# Shaping an antibody against a Bosea DnaA N-terminal domain-containing protein

An acidic protein surface is well solvated, so a binder that covers it must replace the hydrogen bonds its carboxylates make with water. The site considered here, on a DnaA N-terminal domain-containing protein from an unclassified Bosea, mixes such groups with nonpolar side chains and glycine-containing loops. The binder is an antibody Fv.

Target sequence: MAVVPWYDEDDFADLLAIGGHDTDPRQSYQIWYRSAMQSVDDLLRAGNAVAFVTIKPQAYVTWLAGRENTPEMRRRYAEHLATEPREKADAAEANRLG

Starting design: VH: EVQLVESGGGLVQPGGSLRLSCAASEFPIRTFVMSWVRQAPGKGLEWVSVILFRTLRLYADSVKGRFTISRDNSKNTLYLQMNSLRAEDTGVYYCARTKGRYFDYWGQGTLVTVSS VL: DIQMTQSPSSLSASVGDRVTITCQASQDIGNRLNWYQQKPGKAPKLLIFDASSLYTGVPSRFSASGSGTDFTFTISSLQPEDIATYYCHQYRNYPQTFGQGTRLEIK

Predicted starting complex, target first:
Amino acid sequence: MAVVPWYDEDDFADLLAIGGHDTDPRQSYQIWYRSAMQSVDDLLRAGNAVAFVTIKPQAYVTWLAGRENTPEMRRRYAEHLATEPREKADAAEANRLG
Amino acid sequence: EVQLVESGGGLVQPGGSLRLSCAASEFPIRTFVMSWVRQAPGKGLEWVSVILFRTLRLYADSVKGRFTISRDNSKNTLYLQMNSLRAEDTGVYYCARTKGRYFDYWGQGTLVTVSS
Amino acid sequence: DIQMTQSPSSLSASVGDRVTITCQASQDIGNRLNWYQQKPGKAPKLLIFDASSLYTGVPSRFSASGSGTDFTFTISSLQPEDIATYYCHQYRNYPQTFGQGTRLEIK
Repeated sequence: MAVVPWYDEDDFADLLAIGGHDTDPRQSYQIWYRSAMQSVDDLLRAGNAVAFVTIKPQAYVTWLAGRENTPEMRRRYAEHLATEPREKADAAEANRLG
Repeated sequence: EVQLVESGGGLVQPGGSLRLSCAASEFPIRTFVMSWVRQAPGKGLEWVSVILFRTLRLYADSVKGRFTISRDNSKNTLYLQMNSLRAEDTGVYYCARTKGRYFDYWGQGTLVTVSS
Repeated sequence: DIQMTQSPSSLSASVGDRVTITCQASQDIGNRLNWYQQKPGKAPKLLIFDASSLYTGVPSRFSASGSGTDFTFTISSLQPEDIATYYCHQYRNYPQTFGQGTRLEIK
């Protein structure tokens, strides 16, 4: 099971604006989306099942607790949300409520 | 001309509350990241709080739990609710806008004095 | 948190002098550093963004360079209207932070 961090288009600008060494506030969601879908296709071709985990910026920043926003931390948060069915279900509910 | 105008500053006792306003003109505040930055008398600039493009809000540790940033898009106005004020909160409070890299416009500031 | 340390805290120079101010970050911020000018009683004004890019309308006597942790701001020929306090500002991470400022005076 490959866990893939995902973002709603409406939240993407806030995720970039948090900052961090890899974020560019000018990046478009459409370009990100195409790159992300290519990565998903690569995972599927490698024989992985894929689980999308939508990251809500406020819940993520709360979990981050002052640590730097990095690609690794976003991946770890997505994996944290997906580690157990109950935890994944609870995190998805929190993400929808914002 | 793009303008940001702060108001609501004044003299208040420790433990008191103030609500600052920042009225924006010539641009919709919902399309920018909006911040409060303060400056104690004779001191440097200190970032206080930000409301990002949607709903995400961040605060400096020195004000967490006491200050609340908000905006009203229909009035094109940014707010800072300041509760449990302390002497060290004294300073000029600026609102500033950014697209995420730099503060391109700042208001004139509003003075908050917290003193017995 | 990223600490920003400016040097010097103050300096005096004559009109026409070359003035150099430095800013050091406590950790690598890439090029995510801006420079602001603040005159007494006024709001800060952006001069330089992204370490070295001159903001629109800023005179060419202002320049800056650096990346990572060490940054330099230069006025090539000081003018009377350049009397101000200058601040560096990092925007790589929240909390965003400013240097303590450098107060520039004319001799």

All structures here are computed, so every effect on binding is a prediction rather than a measurement. Numbering is sequential along each chain; H: and L: mark the antibody's heavy and light chains, and unprefixed residues belong to the target.

At the start, CDR-H2 lies against the helical residues A13, D14 and A17 and reaches P57, Q58 and V61. The light chain meets the loop from I18 to T23, as well as E68. Each variant is built from the best design so far and compared with it.

## H:K99I

H:K99I, in CDR-H3, is expected to reduce affinity. The lysine only grazes P25, yet the isoleucine variant cannot be placed reliably on the target. So slight a contact does not explain the loss.

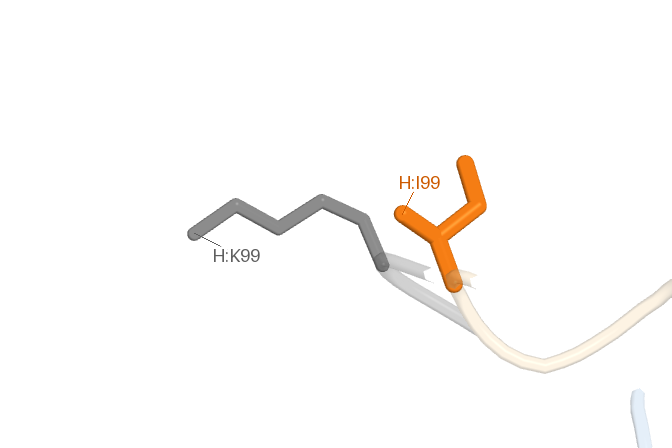
H:K99I has no target residue near enough to draw; close-ups show the old side chain in gray, the new in orange and target residues in blue. Each close-up shows one of several predicted models, with close polar atoms joined by dashes; the text counts only contacts that most of the models share.

## L:R32V

L:R32V, in CDR-L1, gives a predicted loss. The arginine hydrogen-bonds to the backbone of G20, H21 and T23 and rests against H21. Valine is short and has no side-chain donor, which may be why no dependable binding pose emerges.

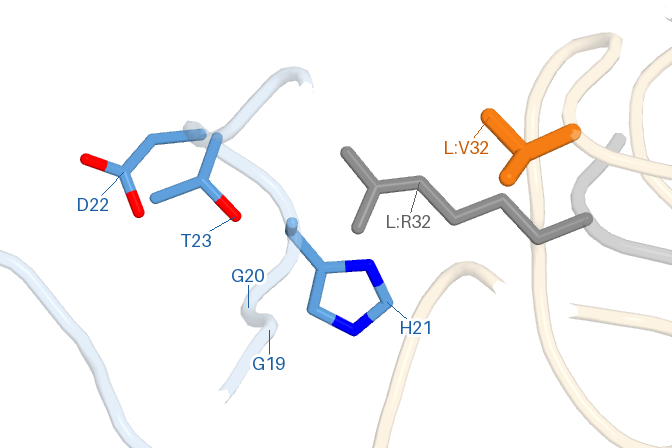
L:R32V beside the target loop from G19 to T23.

## L:Y94N

With L:Y94N in CDR-L3, the modelled interaction gets weaker. The tyrosine packs against I18, a nonpolar contact that small, polar asparagine probably cannot replace. The variant's position on the target is uncertain.

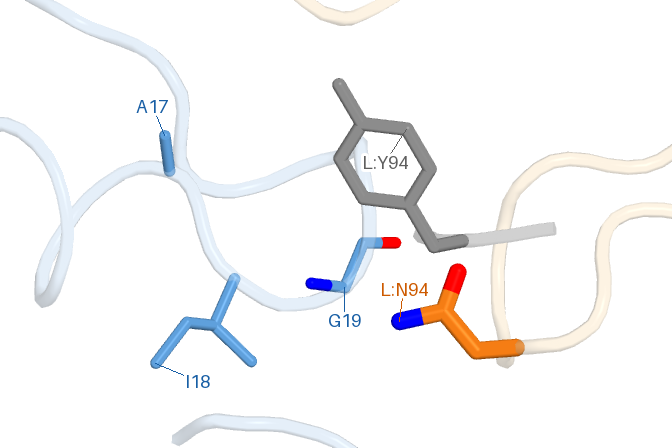
L:Y94N with target A17, I18 and G19.

## H:R57Y

The CDR-H2 change H:R57Y lowers predicted affinity. Arginine merely brushes Q58, and the tyrosine variant has no reliable pose, so the contacts leave the cause open.

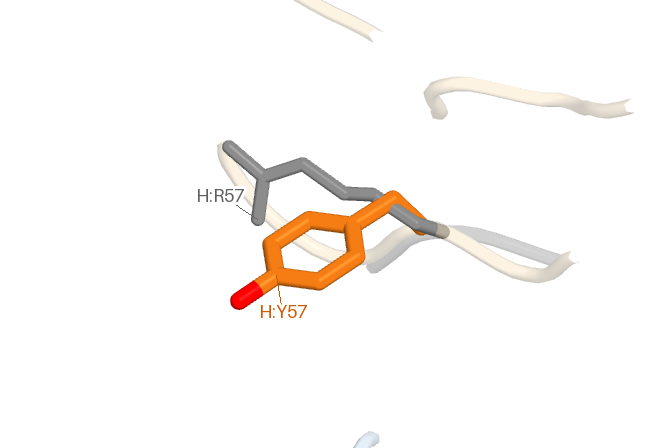
H:R57Y, with no target residue close enough to show.

## H:L52I

H:L52I, in CDR-H2, is a predicted loss. Leucine lies against D14 and A17, whereas its isomer yields no convincing complex. The two are similarly hydrophobic, so branching nearer the backbone may give the wrong shape.

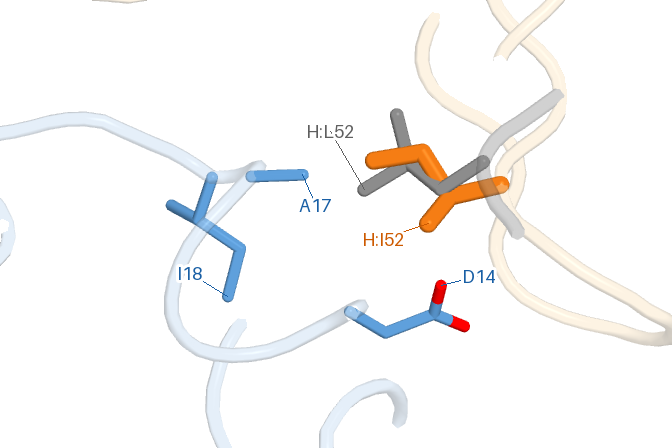
H:L52I overlaid on the earlier pose, with target D14, A17 and I18.

## H:L52K

H:L52K also weakens the modelled interaction. Lysine could in principle pair with D14, but no trustworthy pose results. A charge is probably a poor substitute for leucine's nonpolar packing against D14 and A17.

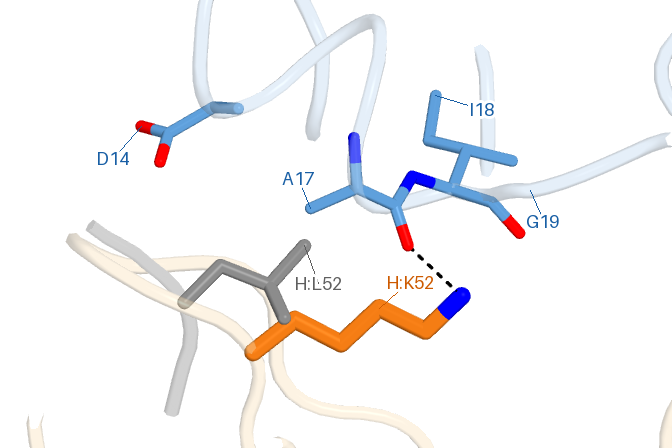
H:L52K near target D14, A17, I18 and G19.

## L:R32N

L:R32N is expected to reduce affinity, and the bound arrangement becomes uncertain. Unlike valine, asparagine can donate side-chain hydrogen bonds. That both lose suggests that arginine's length or charge matters for engaging G20, H21 and T23.

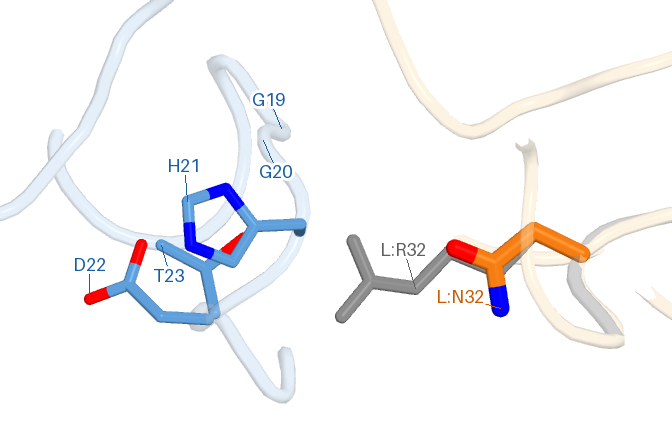
L:R32N superimposed on the earlier pose, beside target G19 to T23.

## H:F53Q

H:F53Q, in CDR-H2, brings a predicted loss, leaving the starting design still the best so far. Phenylalanine covers A13 and A17 while its backbone bonds to D14. Glutamine may suit those alanine methyl groups less well, though its own contacts cannot be assigned with confidence.

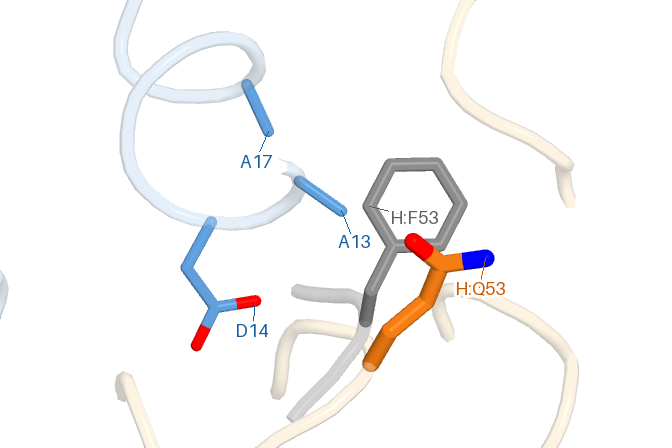
H:F53Q with target A13, D14 and A17.

## H:L52F

H:L52F is expected to enhance affinity and is carried forward. Phenylalanine keeps the contacts with D14 and A17 and adds I18. A broad nonpolar ring seems to fill this patch better than leucine, isoleucine or lysine.

The interface also shifts elsewhere. H:R54 trades its bond to the D10 backbone for packing against that residue, L:R92 loses its backbone bond with G20 and packs against E68, and L:R32 releases T23.

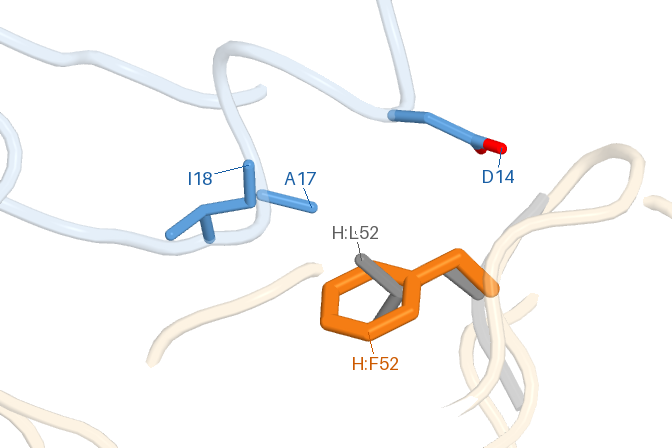
H:L52F against target D14, A17 and I18.

## H:R57I

H:R57I gives a predicted gain and is kept. With H:F52 present, the backbone of H:R57 already hydrogen-bonds to Q58, and isoleucine preserves that bond. The contacts do not explain why isoleucine helps when tyrosine, tried in the starting design, does not.

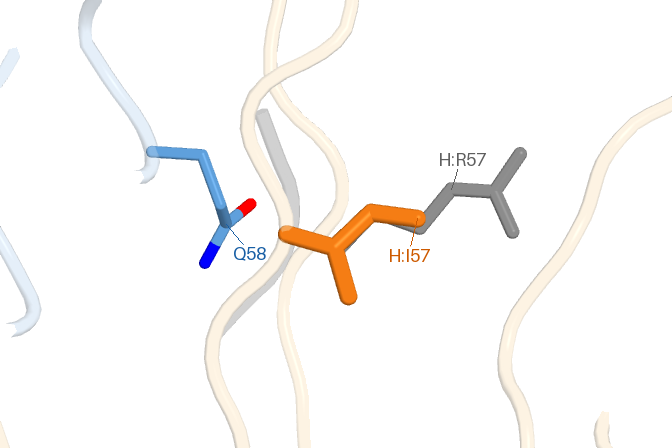
H:R57I next to target Q58.

## H:T55G/L:N93S

Pairing H:T55G in CDR-H2 with L:N93S in CDR-L3 makes the modelled interaction weaker, and the pair is dropped. The backbone bond from H:T55 to D14 dwindles to a marginal contact, and serine loses the asparagine's light touch on G66 and E68. L:R32 exchanges a salt bridge it has by now formed with E68 for a bond to the G20 backbone, while L:Y94 regains packing against I18. Glycine may loosen the loop around D14, but either change could be responsible.

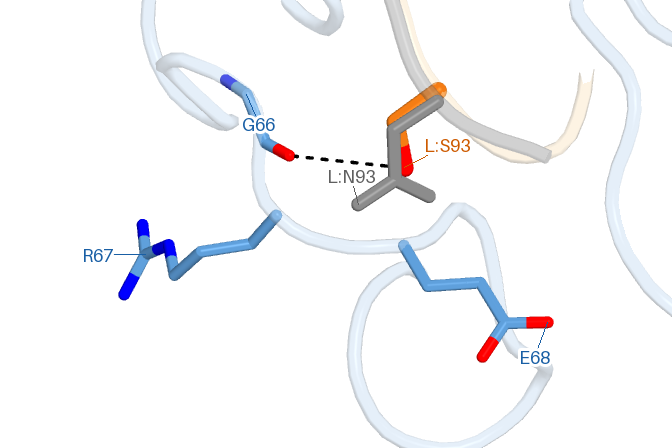
L:N93S with target G66, R67 and E68.

## H:R54G

H:R54G, in CDR-H2, strengthens the modelled interaction and joins the best design so far. Arginine packs against D10 and D14 and forms a salt bridge with D10; glycine retains only the backbone bond to D14. Nearby, H:T55 gains hydrogen bonds to D11 and H:F53 meets R26, while H:L58 leaves V61.

An exposed salt bridge often contributes little, because water solvates both partners well. Glycine's conformational freedom may be worth more here, letting the loop settle around D14.

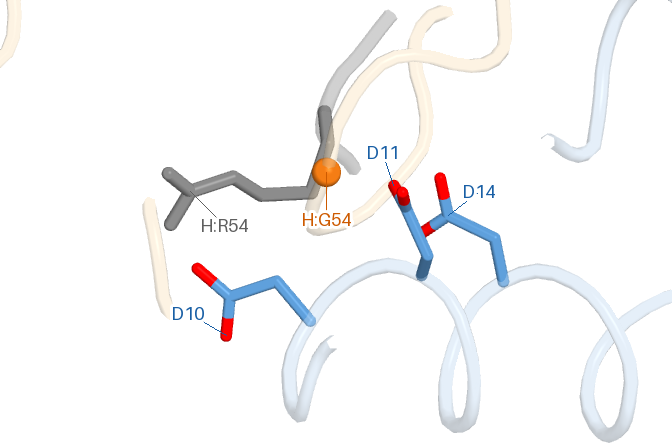
H:R54G beside target D10, D11 and D14.

## H:F53T/L:N93S

H:F53T/L:N93S is a predicted gain, and both changes are retained. Threonine gives up the ring's packing against A13, D14, P25 and R26 but keeps the backbone bond to D14. Serine bonds to the G66 backbone, as asparagine does by this stage. Packing returns between H:L58 and V61 and between L:Y94 and I18, while H:T55 loses its bonds to D11.

The ring is thus dispensable in this setting, despite the earlier glutamine result, perhaps because packing elsewhere compensates. Neither change is tested alone, so neither can take the credit.

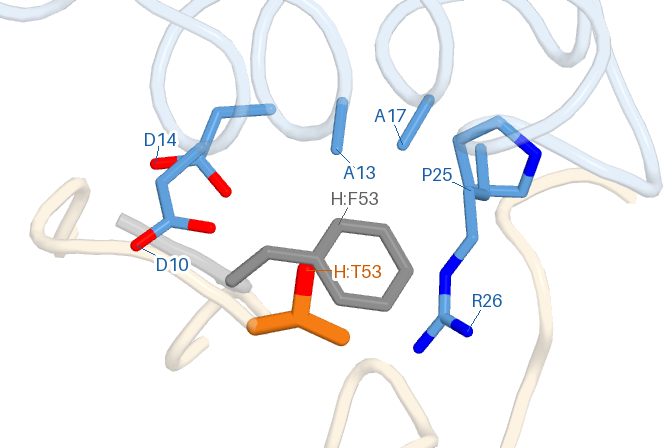
H:F53T among target D10, A13, D14, A17, P25 and R26.

## L:R32Q

L:R32Q is expected to reduce affinity. The arginine's salt bridge with E68 gives way to a glutamine hydrogen bond to the G19 backbone. L:R92 takes over the pairing with E68 but loses its bond to the G66 backbone. Together with valine and asparagine, this suggests that the position prefers a long, positively charged side chain.

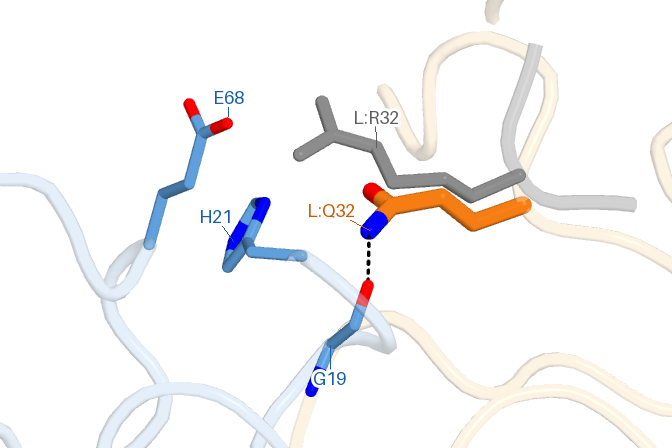
L:R32Q with target G19, H21 and E68.

## H:G54N/L:Y94T

H:G54N/L:Y94T produces a large predicted loss. Beforehand, the glycine backbone bonds to D14 and the tyrosine covers I18; afterwards, the antibody has no well-defined placement. Losing the tyrosine ring echoes L:Y94N, although replacing the glycine may also contribute.

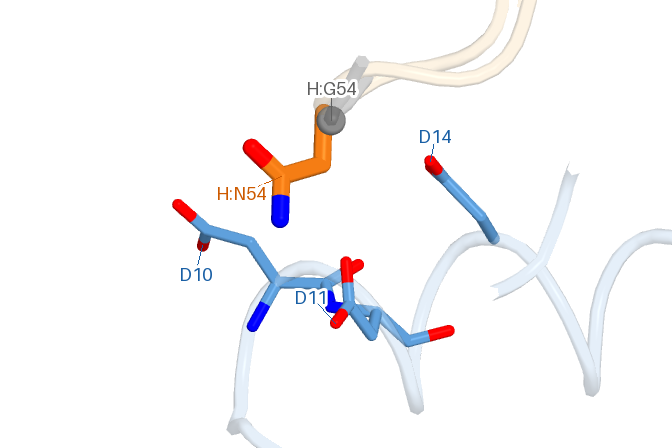
H:G54N laid over the earlier pose, with target D10, D11 and D14.

## L:Y91H/L:S93D

With L:Y91H/L:S93D in CDR-L3, the modelled interaction gets much weaker. Tyrosine lies against G19 and G20 and serine bonds to the G66 backbone, but neither replacement holds a steady contact. L:R32 moves from E68 to the G20 backbone, H:T53 loses its bond to D14, and H:R101 comes away from G20. Repulsion between the new aspartate and E68 is plausible, as is poorer packing by the smaller ring.

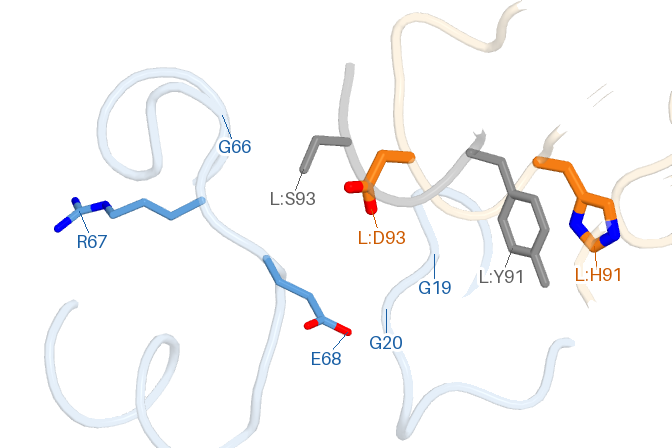
L:Y91H/L:S93D near target G19, G20, G66, R67 and E68.

## H:T53R/H:G100K

H:T53R/H:G100K, spanning CDR-H2 and CDR-H3, is expected to reduce affinity sharply. Arginine keeps the backbone bond to D14, and lysine packs against P25 where glycine only skims A17, G19 and G20. These contacts do not account for the loss. Crowding, or the cost of desolvating the added charges, is one possibility.

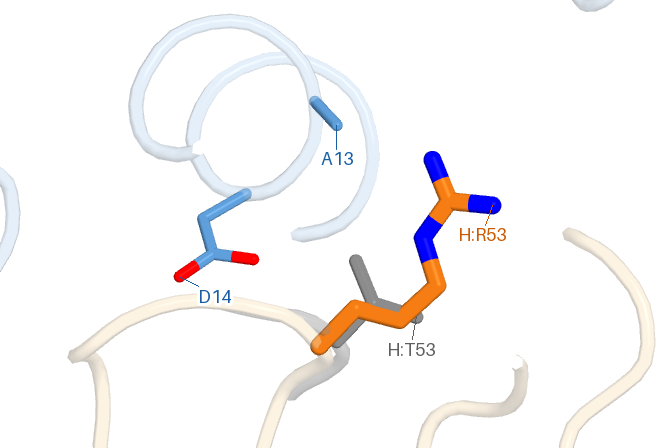
H:T53R beside target A13 and D14.

## H:F52K

H:F52K gives a large predicted loss. The ring spans D14, A17 and I18, and with lysine in its place no credible pose remains. As with H:L52K, this patch appears to favor nonpolar cover over a countercharge.

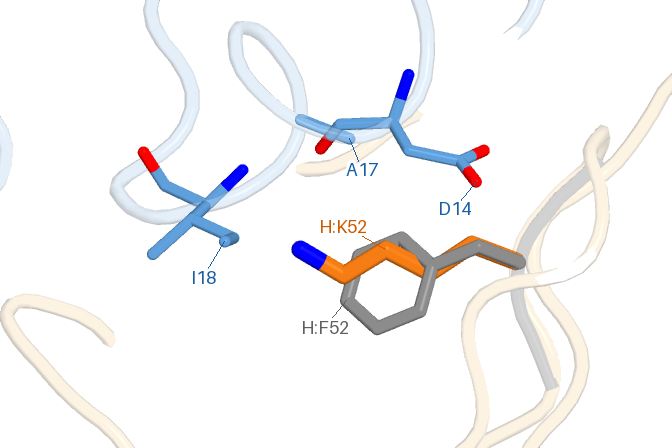
H:F52K mapped onto the earlier pose, with target D14, A17 and I18.

## The resulting design

The best design overall carries H:L52F/H:F53T/H:R54G/H:R57I/L:N93S. Its interface is modelled with confidence, and its predicted binding is far better than that of the starting design.

Final design: VH: EVQLVESGGGLVQPGGSLRLSCAASEFPIRTFVMSWVRQAPGKGLEWVSVIFTGTLILYADSVKGRFTISRDNSKNTLYLQMNSLRAEDTGVYYCARTKGRYFDYWGQGTLVTVSS VL: DIQMTQSPSSLSASVGDRVTITCQASQDIGNRLNWYQQKPGKAPKLLIFDASSLYTGVPSRFSASGSGTDFTFTISSLQPEDIATYYCHQYRSYPQTFGQGTRLEIK

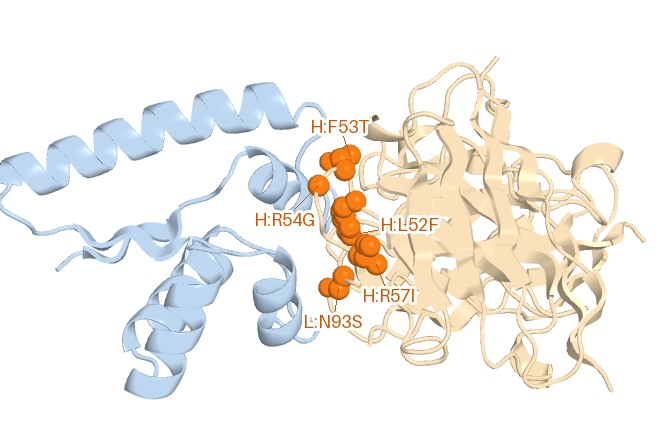
The whole final complex, with the target in pale blue, the binder in pale orange and side chains that differ from the start as orange spheres.

## What this target wants from a binder

The predictions favor meeting D14 with backbone hydrogen bonds, supplied by H:T53, H:G54, H:T55 and H:L56, with glycine preferred over arginine within that stretch. Nonpolar side chains surround this polar center. The ring of H:F52 covers D14, A17 and I18, H:L56 reaches from D14 and I18 to P57, Q58 and V61, and H:L58 also meets V61. H:I57 is favored too, although its bond to Q58 comes from the backbone.

On the light chain, the models favor the long, positive L:R32 opposite E68. They also support keeping the aromatic L:Y94 against I18 and, less directly, L:Y91 against G19 and G20. The polar side chains of L:R92 and L:S93 hold the G66 backbone.

The predictions argue against lysine in place of H:F52, shorter neutral residues in place of L:R32 and small polar ones in place of L:Y94. Paired changes give more tentative warnings against an acid near E68 and against long cations replacing H:T53 and H:G100. Although the site is acidic, no variant that adds positive charge improves predicted affinity; the models favor backbone hydrogen bonds and well-fitted nonpolar packing.